The starting design is a 67-residue minibinder that sits against a DUF2185 domain-containing protein from Bacillota. Its N-terminal loop and first strand meet the target's strands, a later loop follows the target's N-terminal stretch, and its helix packs alongside.

Target sequence: MTFAFKDAPNTACIVCHHVLAGKNPITFISHDEEDGMWQFLCSEDHTGEDARLISLAEAFKLDASIGQVADIPCGYAVERKDGLAGWKSCPA

Starting binder sequence: QPSERRLIILIFEREGDILIIYFKDRKTGKEYIVKINLDKYDKHVKNPELSKEIYEEIQEEYEKYLQ

Predicted starting complex, target first:
């Protein structure tokens, strides 16, 4: 699988521990305006206690389908119903 | 409503050899500051590019605030 992001592979991003542990699929992706960070979250109701910091390369290995939306600009987000559905725009 | 989905805002700043990371919990508005001395790491760290060792140290320091 070819790394799809324009960011360097060692760029930091946020995942929730549910995704990192393989418990839940990624269903929400944001590319944040404030700091250029990417977040890859499941559908749980999260707090900061759930956040884990990994590289984009590590996130891509967890779920290569995030590469489908690697070109969304800062300030944009996408969501999907489950790990198999297509991505659609949502409020960032 | 847009902010309900995002977990945390991270802001990276650098003052000499010190990397300063500002965490802001999106839901509570609480801010945390983590400072990492880069003397023991590659000094070419760019926001948001980090080495794995730096990620791990940042996460460990942040988790102290979550206790």
């Amino acid at each position: 699988m070819t790394f799809a992001f324009k960011d360097a592979p060692n760029t930091a991003c946020i995942v929730c521990h549910h995704v990192l542990a393989g418990k839940n699929p990624i269903t929400f992706i944001s590319h944040d305006e404030e700091d250029g960070m990417w977040q890859f979250l499941c559908s749980e109701d999260h707090t900061g206690e759930d956040a884990r910091l990994i590289s984009l390369a590590e996130a891509f290995k967890l779920d290569a389908s995030i590469g489908q939306v690697a070109d969304i600009p800062c300030g944009y987000a996408v969501e999907r119903k489950d790990g198999l559905a297509g991505w659609k725009s949502c409020p960032a | 409503q847009p902010s309900e989905r995002r977990l945390i805002i991270l802001i990276f700043e650098r003052e000499g050899d010190i990397l300063i990371i500002y965490f802001k919990d999106r839901k509570t508005g609480k801010e945390y500051i983590v400072k990492i001395n880069l003397d023991k790491y590659d000094k070419h760290v760019k926001n948001p590019e980090l080495s794995k060792e730096i990620y791990e140290e940042i996460q460990e320091e942040y988790e102290k605030y979550l206790q």

All structures and binding effects here are model predictions, and experiments might show otherwise. Each design is compared with the baseline, the best design so far.

What does L50Y+Y62E do, with one replacement in the binder's later loop and one in its helix?

Result: Predicted affinity decreases. In the baseline, L50 shares a backbone hydrogen bond with target N10, and Y62 bonds to the backbone of target G48. Glutamate lacks tyrosine's reach and hydroxyl donor, but the variant cannot be placed reliably, and neither replacement can be singled out.

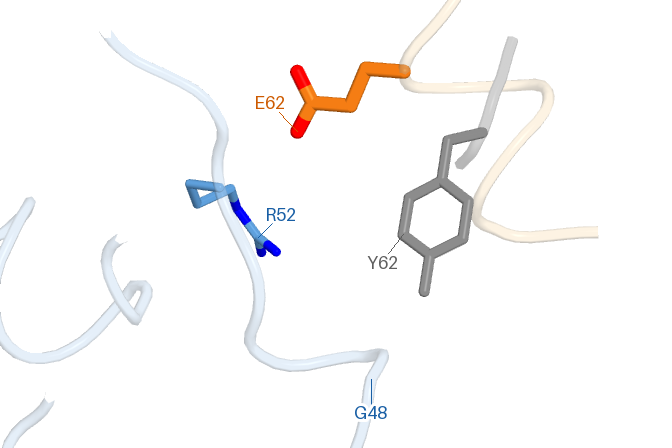
Y62E near target G48 and R52, laid onto the baseline pose, with the old side chain gray, the new one orange and target residues blue. The close-ups each come from a single predicted structure, whose polar contacts are dashed; the discussion ignores those that don't recur across predictions.

How does the binder respond to K27R, which keeps a positive charge in a loop?

Result: Predicted affinity is essentially unchanged, and lysine stays. K27 makes a salt bridge with target D45 and bonds to the backbone of target H46, whereas arginine only grazes that loop. These contacts appear to contribute little.

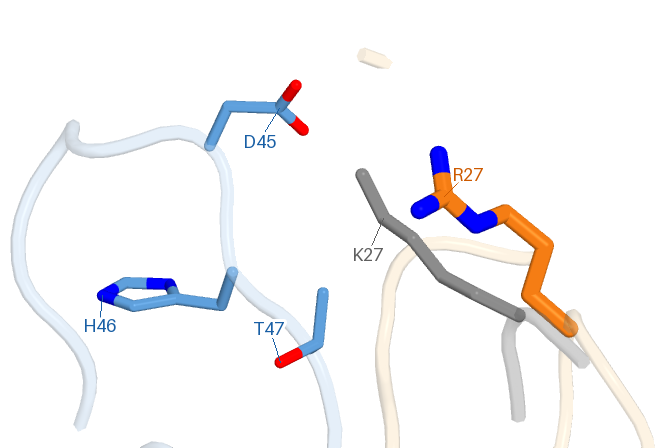
K27R beside target D45, H46 and T47.

What follows from L10V+I11T in the binder's first strand?

Result: The pair is computed to be unfavorable. L10 rests on target I14 and M37 and bonds through its backbone to target D35, while I11 has no lasting target contact. The replacements make the strand less hydrophobic, but without a dependable pose the cause remains open.

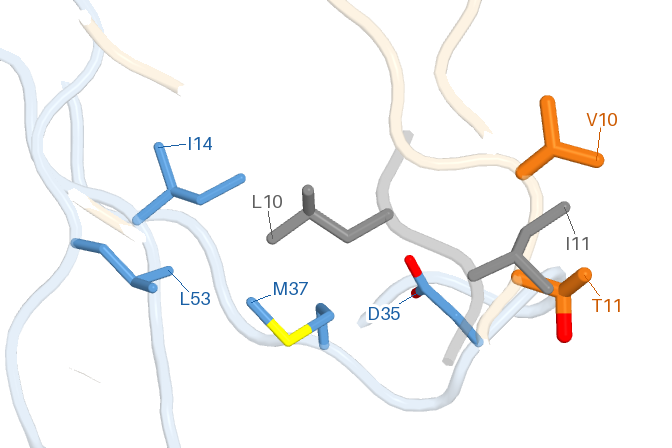
L10V+I11T laid onto the baseline pose, near target I14, D35, M37 and L53.

How does L50T+Y55M, in the binder's later loop and helix, compare?

Result: Predicted binding holds level, so the baseline stays. Y55 bonds to the backbones of target N10 and A12 and also lies against target L53, I54 and S55; methionine keeps only a contact with target A12. T50 retains the backbone bond to target N10 and adds packing on target N10 and T11, which may offset the loss.

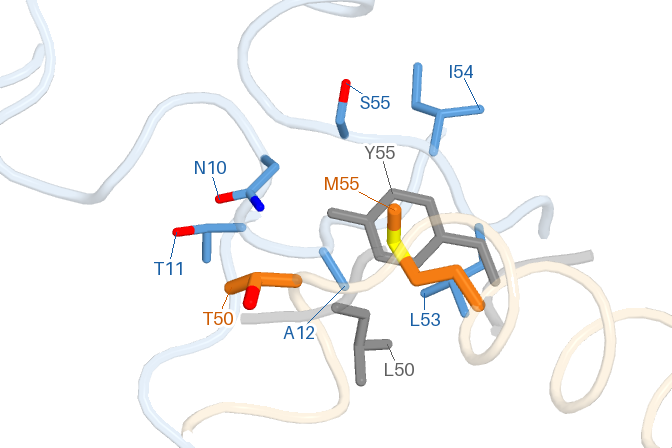
L50T+Y55M with target N10, T11, A12, L53, I54 and S55.

What happens when E49I makes an acidic position in the binder's later loop hydrophobic?

Result: This is predicted to weaken binding. Binder E49 lies against target A8, and the isoleucine design has no trustworthy pose. A branched, nonpolar side chain may suit this loop poorly.

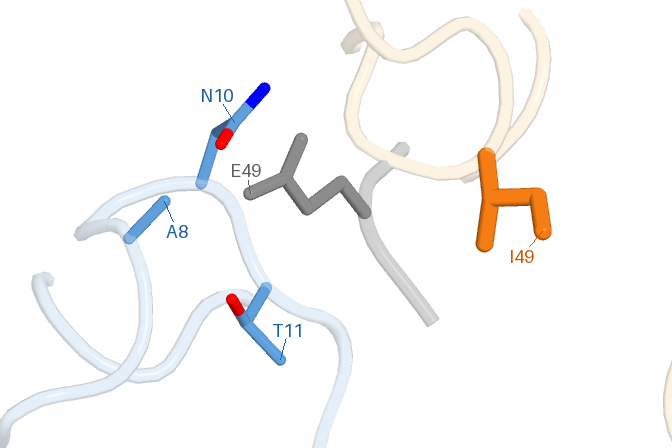
E49I laid onto the baseline pose, near target A8, N10 and T11.

What is the effect of L10A+P48K, in the binder's first strand and later loop?

Result: Predicted affinity increases greatly, and this becomes the baseline. A10 gives up leucine's packing on target I14 and M37 but keeps the backbone bond to target D35. K48 preserves proline's backbone bond with target A12, loses the packing on target T11 and adds a hydrogen bond to the backbone of target D35. Binder F12 also gains contact with target A12. Lysine's donor group or the room left by alanine could each help; the pair does not separate them.

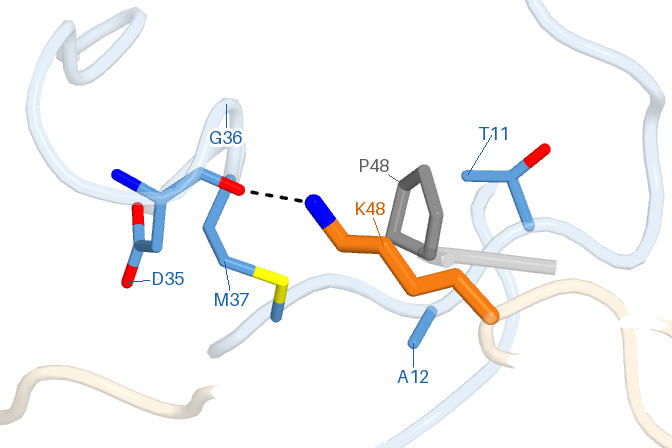
P48K with target T11, A12, D35, G36 and M37.

How does E49N, a shorter, neutral side chain in the binder's later loop, fare?

Result: The modelled interface deteriorates. Asparagine keeps the backbone bond to target N10 and adds hydrogen bonds to target N10 and T11, but loses contact with target A8. Since isoleucine also fares worse, glutamate's length or charge may matter more than extra bonds.

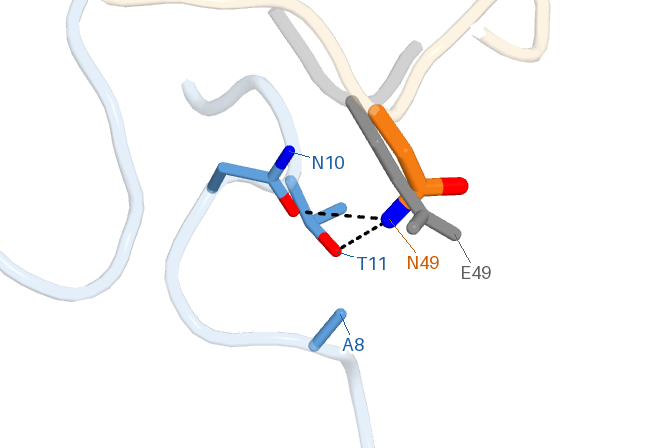
E49N beside target A8, N10 and T11.

What comes of F12L+Q59N, which shrinks one side chain in the binder's first strand and one in its helix?

Result: The pair is predicted to strengthen binding and is carried forward. L12 loses phenylalanine's packing on target A12, M37 and L53. N59, like glutamine, rests on target R52 and bonds to the backbone of target L53. Elsewhere, binder F23, Y32 and E63 gain contacts with target L53, E49 and R52, respectively, suggesting that the binder settles differently with less bulk.

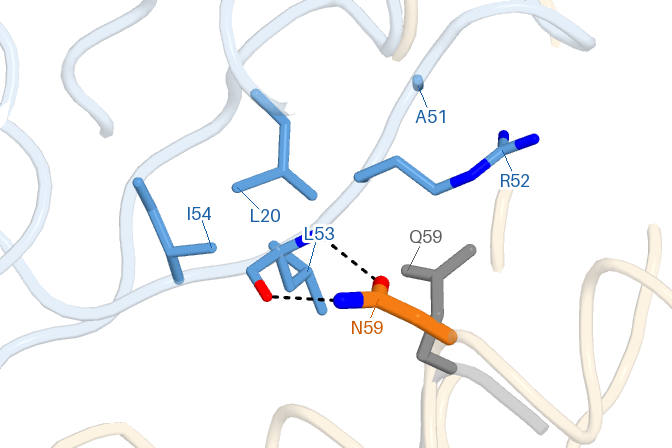
Q59N among target L20, A51, R52, L53 and I54.

What if Y55I+Y62I exchanges two tyrosines on the binder's helix for isoleucines?

Result: Predicted affinity decreases sharply. I55 still touches target L53 and I54, but has no hydroxyl to bond to the backbones of target N10 and A12. I62 loses the bond to target G48 and only brushes target A51 and R52. Binder N59 and E63 also stop packing against target R52, consistent with a less well seated helix.

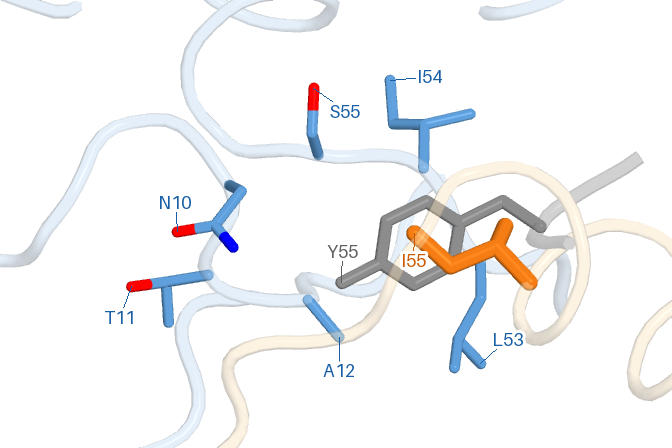
Y55I with target N10, T11, A12, L53, I54 and S55.

Where does R5K+Y55I, in the binder's N-terminal loop and helix, leave the design?

Result: It is predicted to diminish binding. K5 keeps arginine's packing on target F28 and salt bridge with target E79, but drops a bond to the backbone of target C42. I55 packs along target L53, I54 and S55, again without tyrosine's hydrogen bonds. This pair alone cannot tell the two losses apart.

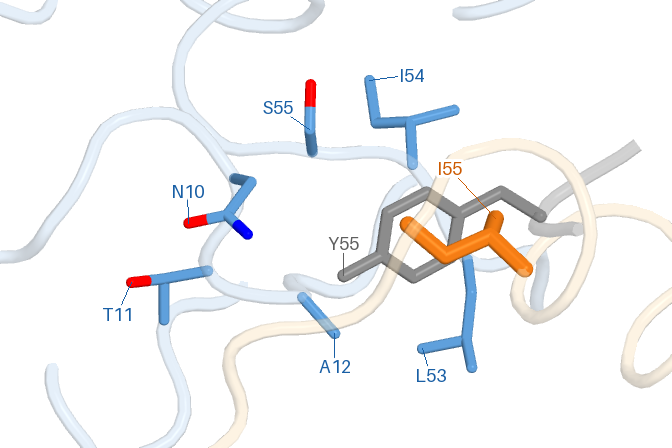
Y55I, from the R5K+Y55I design, with target N10, T11, A12, L53, I54 and S55.

What does Y55L do on its own in the binder's helix?

Result: The replacement is computed to be unfavorable. Leucine maintains packing on target L53, I54 and S55 but no longer reaches target N10 or A12. Tyrosine's advantage probably lies in spanning both patches. The level outcome of L50T+Y55M could reflect help from threonine, or methionine's retained contact with target A12.

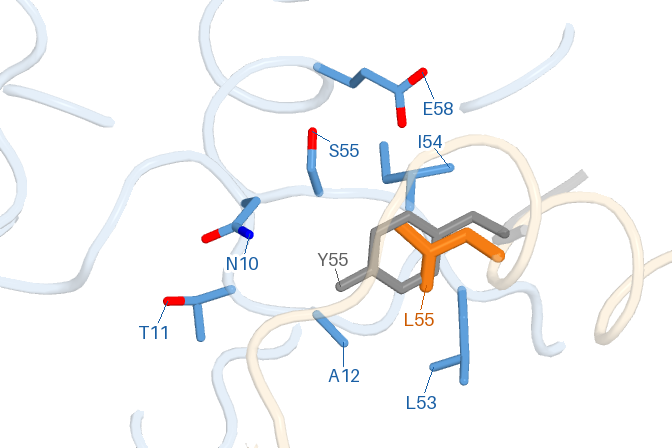
Y55L with target N10, T11, A12, L53, I54, S55 and E58.

And R5K alone, in the binder's N-terminal loop?

Result: Predicted affinity stays about the same, and arginine is retained. Lysine still meets target F28 and E79, so the lost bond to target C42 seems dispensable. This points to Y55I as the costly half of R5K+Y55I.

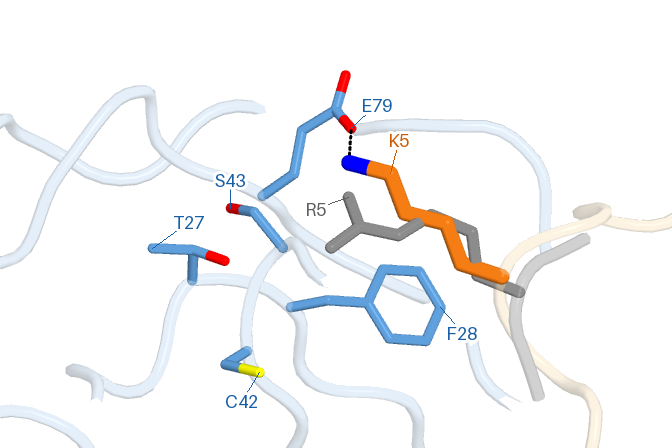
R5K near target T27, F28, C42, S43 and E79.

How do two binder loop replacements, K27R+L50V, act together?

Result: They are predicted to weaken binding. R27 forms a salt bridge with target D45, which K27 only skims in this baseline. However, V50 loses the backbone bond with target N10, and binder K48 loses its bonds to target A12 and D35. Since K27R was neutral earlier, valine is the likelier cause, perhaps by shifting the loop. Branching alone is no explanation, because threonine keeps the bond to target N10.

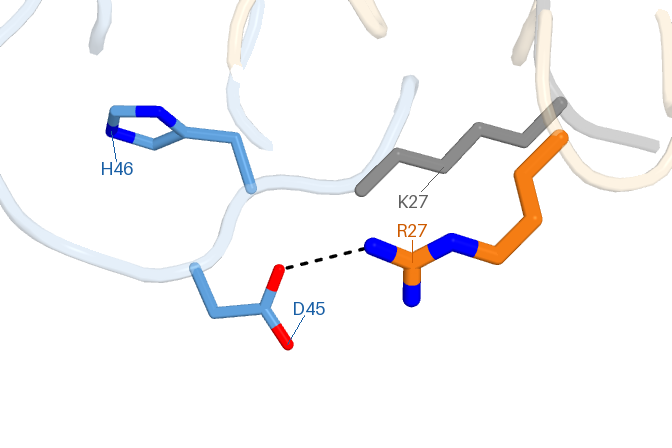
K27R beside target D45 and H46.

What is the outcome of K48F+Y62Q, in the binder's later loop and helix?

Result: The modelled interface deteriorates markedly. F48 makes no stable target contact, giving up the bonds to target A12 and D35. Q62 loses the bond to target G48 and scarcely reaches target A51 and R52. Phenylalanine has no side-chain donor and glutamine is shorter than tyrosine, so both may contribute.

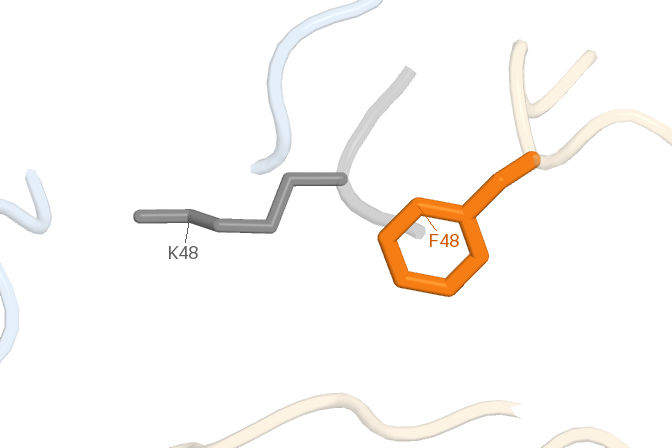
K48F, with the old binder laid onto the new pose and no target residue close enough to draw.

What happens when A10E puts a charge in the binder's first strand?

Result: The replacement is predicted to boost binding and joins the baseline. Alanine only grazes target I14, D35, M37 and L53, and glutamate has no steady partner, so direct contacts do not explain the gain. The strand may shift: binder I8 loses its contacts with target I14 and Q39, while binder L7 and I9 pick up target I14, and I9 also meets target A51.

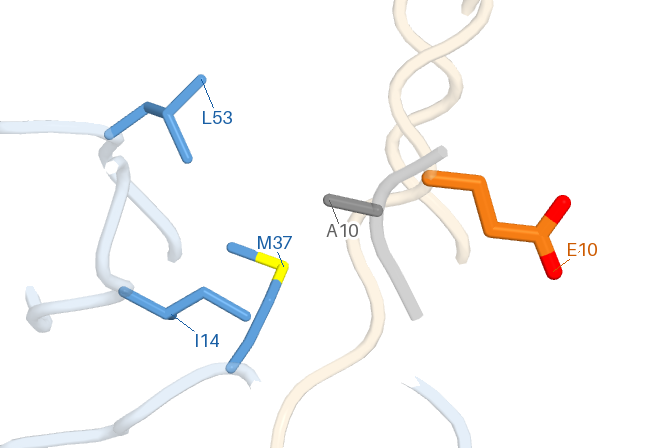
A10E near target I14, M37 and L53.

How does Y62H, a smaller polar ring on the binder's helix, compare?

Result: Predicted affinity decreases. Histidine retains both the bond to the backbone of target G48 and the packing on target E49, and adds a bond to the backbone of target A51. Binder D25 stops packing against target G48, but the contacts offer no clear explanation. Tyrosine's larger ring may simply fit better.

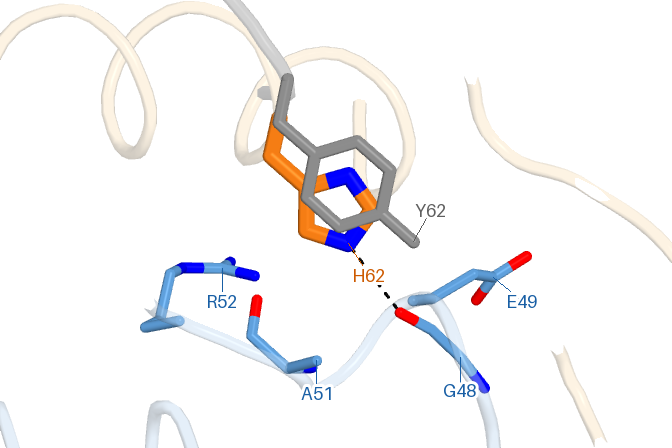
Y62H with target G48, E49, A51 and R52.

What does R5P+R6W do in the binder's N-terminal loop?

Result: The pair is predicted to diminish binding. R5 forms a salt bridge with target E79, and R6 with target D32 and E34. P5 instead touches target S30, while W6 moves to target L41, H46 and T47. The new packing apparently cannot make up for removing both positive charges from this acidic region.

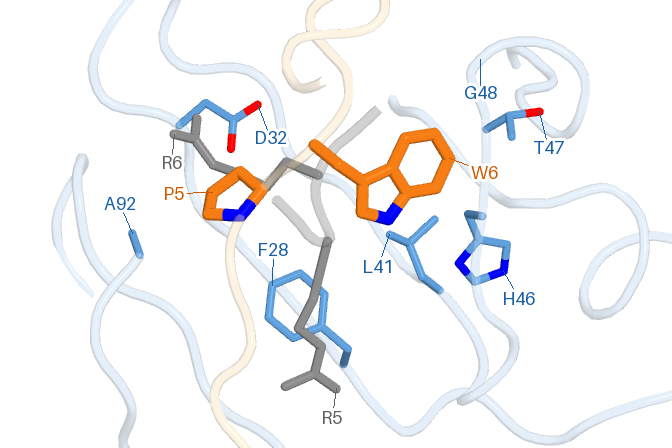
R5P+R6W with target F28, D32, L41, H46, T47, G48 and A92.

The best design overall carries L10E+F12L+P48K+Q59N relative to the start. Its predicted affinity is much higher, and its interface is modelled with confidence.

Final binder sequence: QPSERRLIIEILEREGDILIIYFKDRKTGKEYIVKINLDKYDKHVKNKELSKEIYEEINEEYEKYLQ

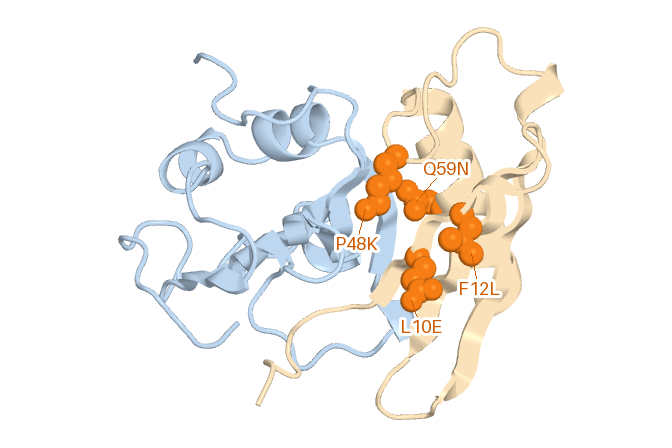
The whole final complex, with the target pale blue, the binder pale orange and side chains that differ from the start as orange spheres.

Against this target, the predictions favor tyrosines at binder positions 55 and 62, where a ring packs while its hydroxyl can reach the target backbone. They favor positive side chains at binder positions 5 and 6, facing target E79, D32 and E34, with lysine as acceptable as arginine at 5. Hydrophobic binder residues L7, I9, I11, F23 and I58 cover the patch around target I14, A51 and L53, and the binder loop of K48, E49 and L50 makes backbone bonds with target N10 and A12.

The predictions also favor glutamate over alanine at binder position 10, and leucine at 12 together with asparagine at 59, although neither 10 nor 12 ends up in steady contact with the target. They argue against leucine or isoleucine at binder position 55, histidine at 62, and isoleucine or asparagine at 49. On evidence from pairs only, they also discourage the other replacements tried at 62, phenylalanine at 48, valine at 50, and removing both positive charges at 5 and 6.